Designing a minibinder against an Actinomadura guanylate cyclase domain-containing protein

The surface our binder covers has two main parts. One is a largely hydrophobic helix near the target's N terminus. The other is a more polar patch, where a proline-rich loop and a charged helix offer hydrogen bonds and salt bridges. The target is a guanylate cyclase domain-containing protein from Actinomadura, and the binder has 88 residues and four helices.

Here is the target: MPRSLPIFDEDDPVWREAAKALFVVWATRTGRRLRHVPVEHLSAWELEDFWADDQLDDVPLPRPTHKALVAVDIVAFGAPGRDTRIQIRLRENMYTQVERALGATGLTLSDCHHEDRGDGAFIVAPDDADPCDLLDPFAHDLAAHLRRENRDAGPDLRLRLRAAVHYGHVDHDAHGVVGRAPVDLFRHLEAPAFRRAMAETPSADLGVIVSDSLFREAGHRDGRVDHDAYRPIRVRVKETRTRAWLWLPPARPR

And here is the starting binder: MDQITRIRLEYLSSIEDPEERERVREILDLFEELVDILESRRERDPEEAREEAQSIVREIIRKIARVSEEAEEKVYNLGRIMMRGRRR

A model of the two together, with the target as the first chain:
């Protein structure tokens, strides 16, 4: 539970030290020459004058310009033994289980922009969605639903999914969703290390890869995401190597 | 998600250079540590809390000298939002 933020107290030496950090950043940005004075020697009056600026109380909160993104793919969709009739069933099951898992977050697919990919789906959550919800409860519920569905499934109907989760800027044009974030999402989904981990762990019904930027911020303050369940992997993005985070939910005895 | 975590995610995800992103993240973490000291200061020895805050401020000053002008603005804006409601 978040605590109330303290009110500025000019007689509080701890508060004064905290205020100096913001003053230094502000002075650096505006080119003020007060940085030639040791910060520890600034008087209460100097700090009070700086903090009396009514602009601090009127700073608009940044509006979200970024969206939470999910892509899922069916492992071995076109494998021998998976004819068109079986592929249709796998796709129907995929959408059923994704919709159920979204329900745990209070969302439906109709709340999201979504695009079918044949062997998978691409989903853009609405602006007010919490991107942490896509890690918990969404990914956890999806794993549980897949385990349940697969308990009695034959090998050709066993549904194994790879899922990628990312948070980033998207634009819209007349034809759909565009931008770097969808490209990066699919680079994570298609990462050779992710594909190898899924192949090496046949007991896993779900694999989840999360971009580093989302993973390190998700649950940052409230511990909501089980970060210890993930391990780092490397993803080759065209001009840079980047870290991502992999979770393979364990099989559960039933 | 709390407001600060959402704003951090916005700012950090907009930084394309991974080294700059990490430098900014380190500064933001220091600001959050400073806020934590502020929120707990009455439950702590006052001299120890002040010395710890002072140490964090020095580290922020040292690190801010190494980030881009754009990153300074992001850190400044987040710091202002974090301090909202802390003035008398």

Every structure and outcome we will discuss is computed, and none is measured. Each round mutates the parent, meaning the best design so far.

Round 1. V75I is predicted to make the binder grip the target better. In the binder's fourth helix, Val75 only grazes target Val25, whereas isoleucine rests firmly against it. The extra carbon probably fills a small gap beside the target's hydrophobic helix. We carry Ile75 forward.

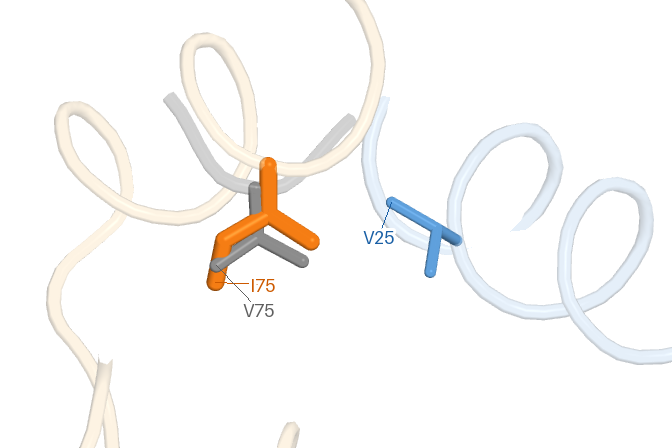
V75I beside target Val25, with the old side chain in gray, the new one in orange and the target in blue. Each close-up shows one of several predicted models, with close polar atoms joined by dashes; only those that persist from model to model count as bonds in the text.

Round 2. For the E22G, D29P and L34G variant, predicted affinity falls relative to the parent. All three sit in the binder's second helix. Position 22 loses its salt bridge to target Arg216, position 29 its faint contact with target His220, and position 34 its packing against target Ala18. The pose shifts too. Glycine and proline both tend to destabilize helices, which may contribute, but we cannot single out one mutation. The parent stays.

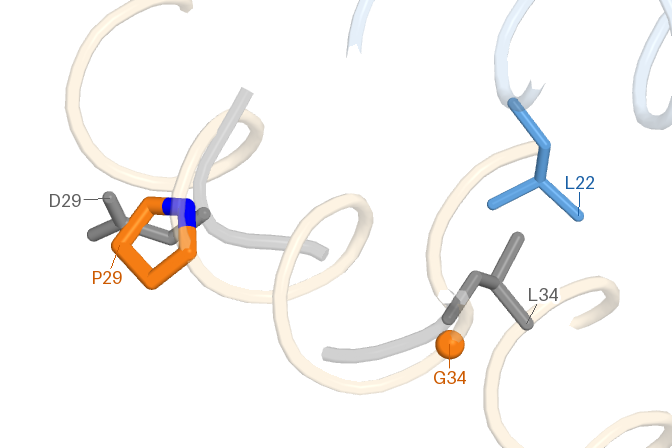
L34G and D29P with target Leu22, the old binder laid onto the new pose.

Round 3. Introduced into the binder, A65S leaves the modelled affinity about the same. Ala65, in the third helix, lies against target Arg35, while serine finds no steady partner. That small contact seems to matter little, and we keep the parent.

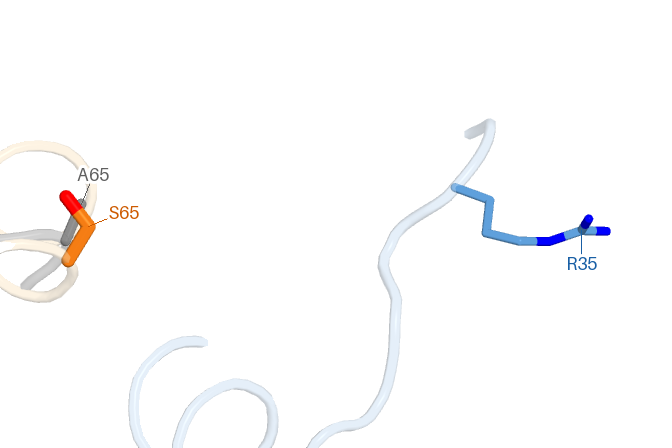
A65S beside target Arg35.

Round 4. The R25W variant is predicted to bind worse. Arg25, in the binder's second helix, forms a salt bridge with target Glu217, despite lying close to the positive charge of target Arg216. Tryptophan still leans on Arg216 but offers Glu217 only a hydrogen bond. The charge pair is apparently worth more than relief from the repulsion, though the ring's bulk may also count. Arg25 stays.

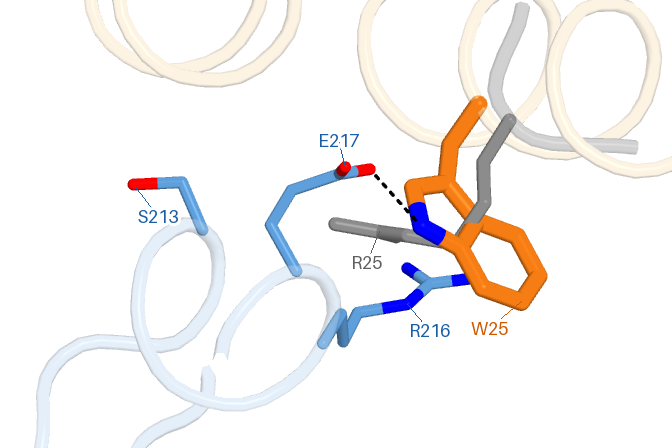
R25W with target Ser213, Arg216 and Glu217.

Round 5. Together, Q54T, I64V and R84N make no real difference to predicted binding. In the binder's third helix, Thr54 hydrogen bonds to target Glu17 where glutamine rested against it, and the shorter Val64 hardly reaches target Val25. In the fourth, position 84 leaves target Asp57 and brushes target Ser4, Leu5 and Pro6. These effects may each be small, or they may cancel. None is carried forward.

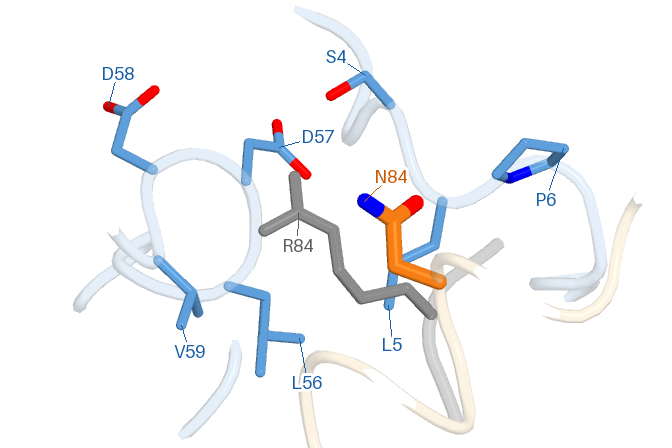
R84N with target Ser4 to Pro6 and Leu56 to Val59.

Round 6. For the T5D variant, computed affinity rises. Thr5, in the binder's first helix, lies against target Arg221. Aspartate turns that contact into a salt bridge and also meets target His220. The likely benefit is a negative charge placed beside a positive one with little change in size. Asp5 joins the parent.

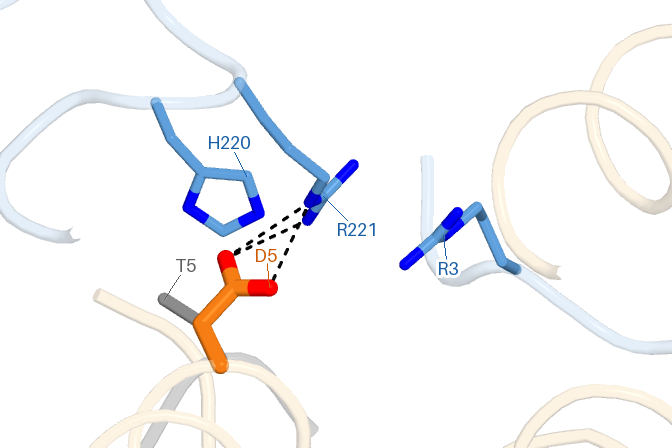
T5D with target Arg3, His220 and Arg221.

Round 7. Introduced into the binder, L38D compromises the expected affinity. From the second helix, Leu38 nestles among target Leu5, Val14, Trp15 and Ala18. Aspartate holds none of these contacts, and binder Phe31 and Leu34 lose packing too. Burying a charge against nonpolar groups is costly, which plausibly explains the loss. We keep Leu38.

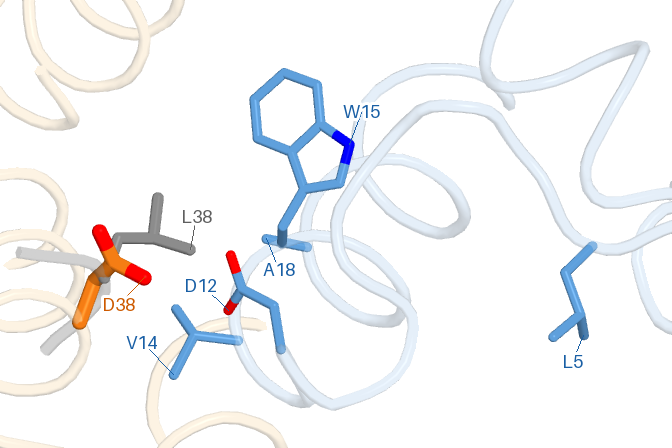
L38D with target Leu5, Val14, Trp15 and Ala18.

Round 8. The R41Y variant is modelled to bind about as well as the parent. Arg41, in the binder's second helix, touches target Asp12 and Val14 and forms a salt bridge with the aspartate. Tyrosine touches both and substitutes a hydrogen bond, while binder Arg50 gains a salt bridge to target Glu17. So the original charge pair looks replaceable, but the parent is unchanged.

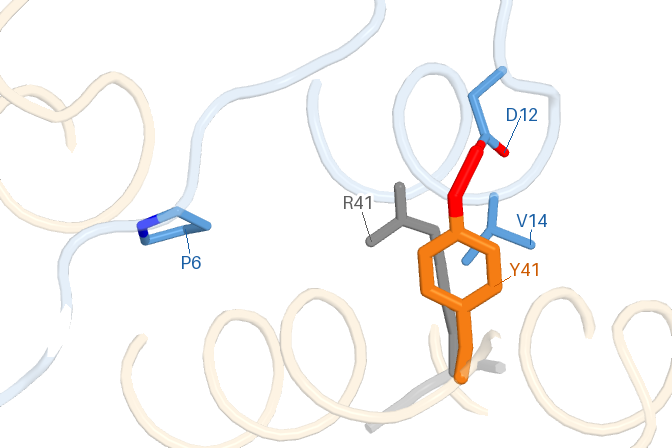
R41Y with target Pro6, Asp12 and Val14.

Round 9. E39A and E72Q leave the binder's predicted hold much as it was. Glu39, in the second helix, has no steady target partner, and alanine only skims target Ser4. In the fourth helix, position 72 moves its contact from target Thr28 to Arg29. Neither glutamate forms a salt bridge with the target, which may be why their charges are not missed. We keep the parent.

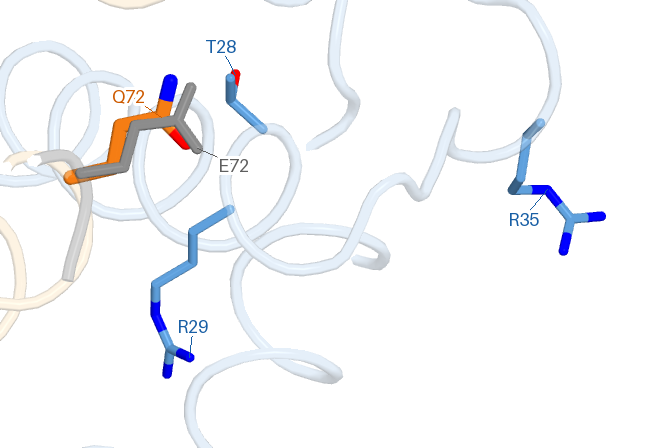
E72Q with target Thr28, Arg29 and Arg35.

Round 10. For the E10D, P18E and R86Y variant, predicted affinity rises. In the binder's first helix, the shorter Asp10 keeps the hydrogen bonds to target Thr65 and adds others to target Tyr167 and the backbone of target His66. In the second, Glu18 forms a salt bridge with target Arg234, where proline had no lasting contact. In the binder's tail, Tyr86 lies against target Leu61, replacing an arginine that sat near the like charge of target Arg221. Each change is chemically sensible, and this round cannot divide the credit. All three go forward.

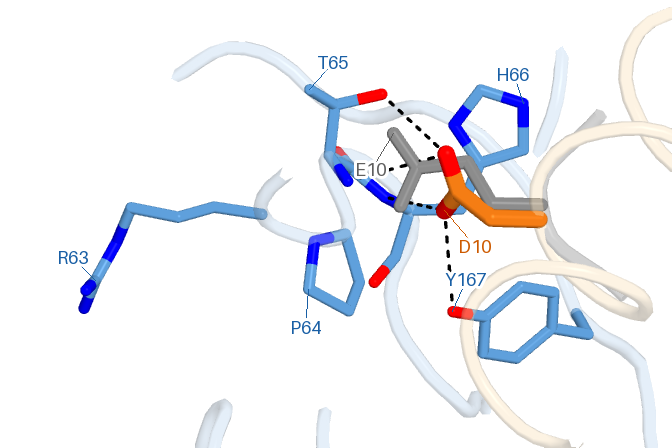
E10D with target Pro64, Thr65, His66 and Tyr167.

Round 11. Introduced together, S14V and D36V conserve the computed affinity. Position 14, in the binder's first helix, just grazes target His66 as either serine or valine. Position 36, in the second, makes no steady target contact either way. Added hydrophobicity probably achieves little with so little to touch, and neither mutation is kept.

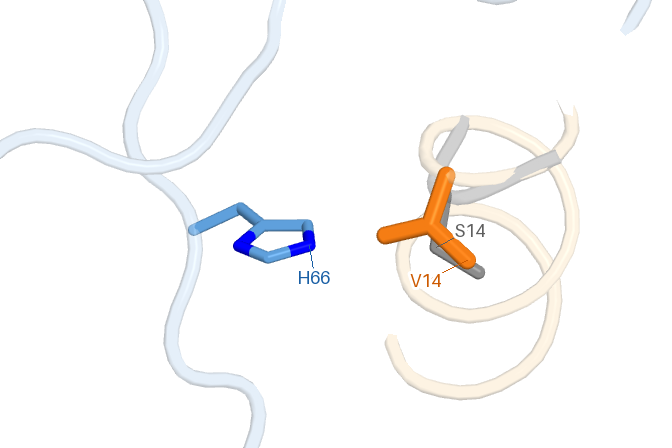
S14V beside target His66.

Round 12. The E69Q variant is expected to bind about as well as the parent. Glu69, in the loop before the binder's fourth helix, has no stable partner on the target, and glutamine only brushes target Arg29. The position seems too peripheral for its charge to matter. The parent stays.

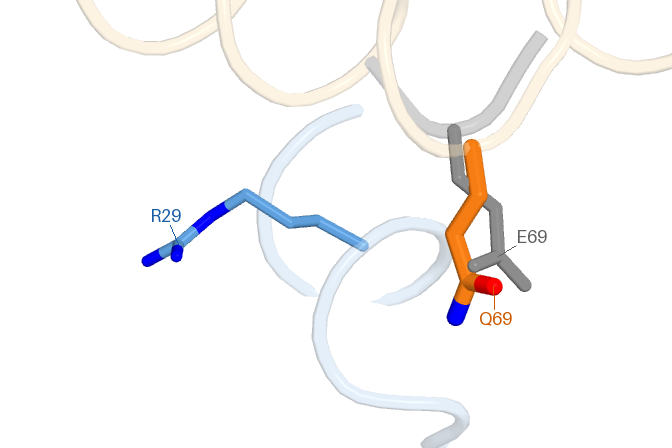
E69Q beside target Arg29.

Round 13. E72P and R84L are predicted to make the binder hold the target better. Both lie in its fourth helix. Pro72 keeps the contact with target Thr28 and adds target Arg29. In the parent, Arg84 touches target Trp51 and Leu56, hydrogen bonds to the Trp51 backbone and pairs with target Asp57. Leucine gives up those polar links and settles among target Trp15, Leu22 and Trp51. Filling that hydrophobic cluster is an attractive explanation, and the polar asparagine of round 5 did not reach it, but no variant isolates the leucine. We carry both mutations forward.

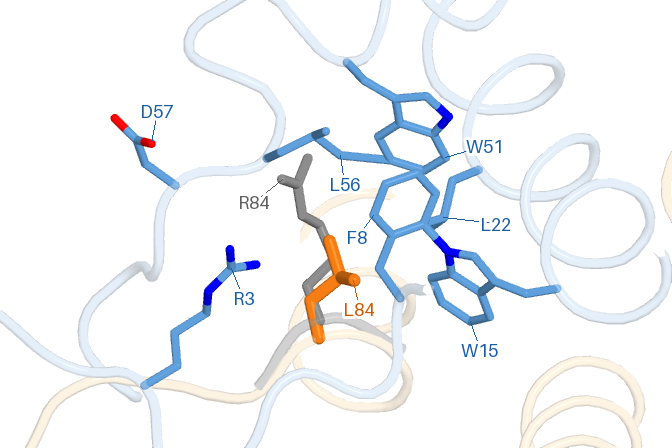
R84L with target Trp15, Leu22, Trp51, Leu56 and Asp57.

Round 14. For the L12R variant, modelled affinity falls sharply. Leu12, in the binder's first helix, rests against target Glu217, and arginine makes a salt bridge with it. That sounds favorable, so the local contact does not explain the drop. Elsewhere, binder Met1 loses its backbone hydrogen bond to target Asp130, and binder Asp5 loses touch with target His220. Perhaps another arginine crowds a glutamate already served by binder Arg8 and Arg25. We keep Leu12.

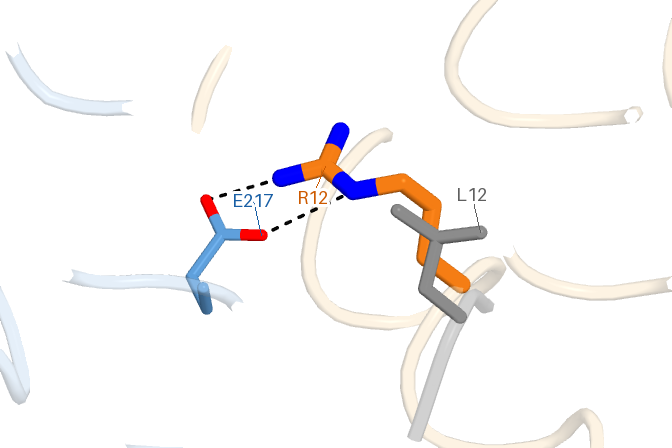
L12R beside target Glu217.

Round 15. Introduced into the binder's second helix, E18K, R25H and L34P severely compromise the predicted affinity. Lys18 loses the salt bridge to target Arg234, contacting target Thr242 and the backbone of target Arg241 instead. His25 trades the salt bridge with target Glu217 for a hydrogen bond, as tryptophan did. Pro34 still touches target Ala18, but a proline in mid-helix may strain the fold. Any of these could contribute, and none is kept.

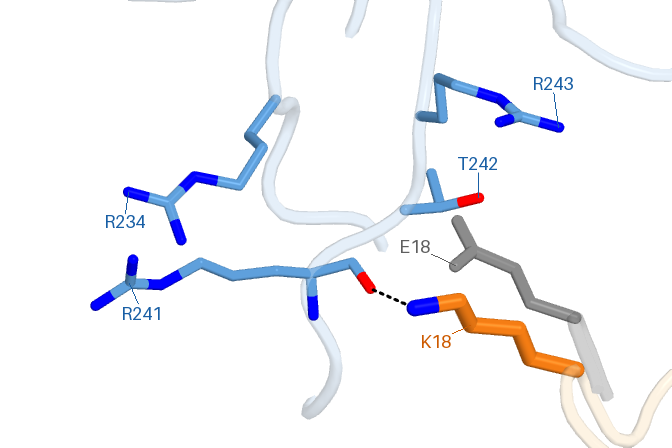
E18K with target Arg234, Arg241, Thr242 and Arg243.

Round 16. The E18D variant is predicted to bind about as well as the parent. The shorter side chain loses the salt bridge to target Arg234 and the hydrogen bond to the backbone of target Arg243, and only skims target Thr242. That bridge therefore looks dispensable, which cautions us against using it to explain rounds 10 and 15. Binder Glu18 stays.

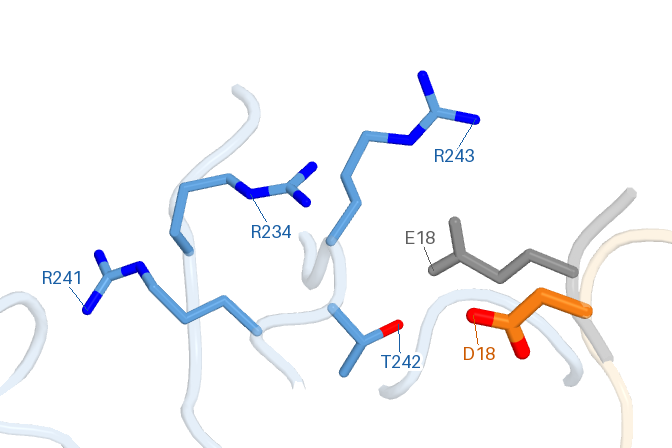
E18D with target Arg234, Arg241, Thr242 and Arg243.

The best design overall comes from round 13 and carries T5D, E10D, P18E, E72P, V75I, R84L and R86Y. It is predicted to bind far better than the starting binder, and its interface is modelled with confidence.

Here is its sequence: MDQIDRIRLDYLSSIEDEEERERVREILDLFEELVDILESRRERDPEEAREEAQSIVREIIRKIARVSEEAPEKIYNLGRIMMLGYRR

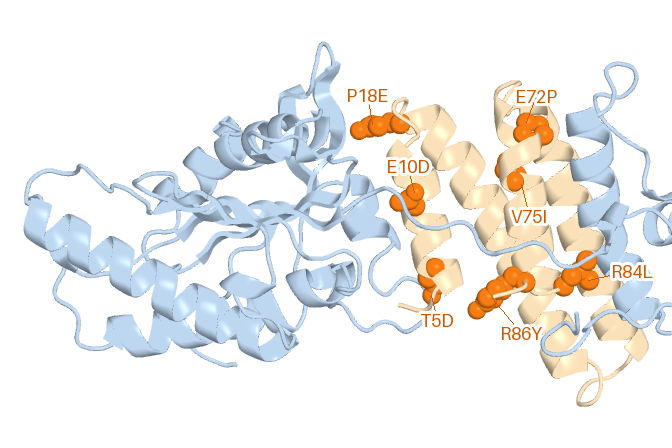
The whole final complex, with the target in pale blue, the binder in pale orange and the side chains that differ from the start as orange spheres.

So what does this target want from a binder? Along its hydrophobic helix, the predictions favor nonpolar side chains: leucine at binder position 38 against target Val14, Trp15 and Ala18, and isoleucine at 75 against target Val25. Binder Leu84 and Pro72 extend that cover, and binder Tyr86 meets the proline-rich loop, although each was favored only alongside other mutations. Binder Phe31, Tyr76 and Met83 also line the target helix but were never varied.

On the polar patch, the predictions favor aspartate at binder position 5 facing target Arg221, and arginine at 25 with leucine at 12 beside target Glu217. Aspartate at binder position 10 supplies hydrogen bonds to target Thr65, His66 and Tyr167, though its own share of the gain is unknown. Binder position 41 accepts arginine or tyrosine, and 18 accepts either acid.

The predictions argue against an acid at binder position 38, an arginine at 12 and a neutral ring in place of Arg25. On the evidence of combined mutations, they also argue against glycine or proline in the middle of the binder's second helix.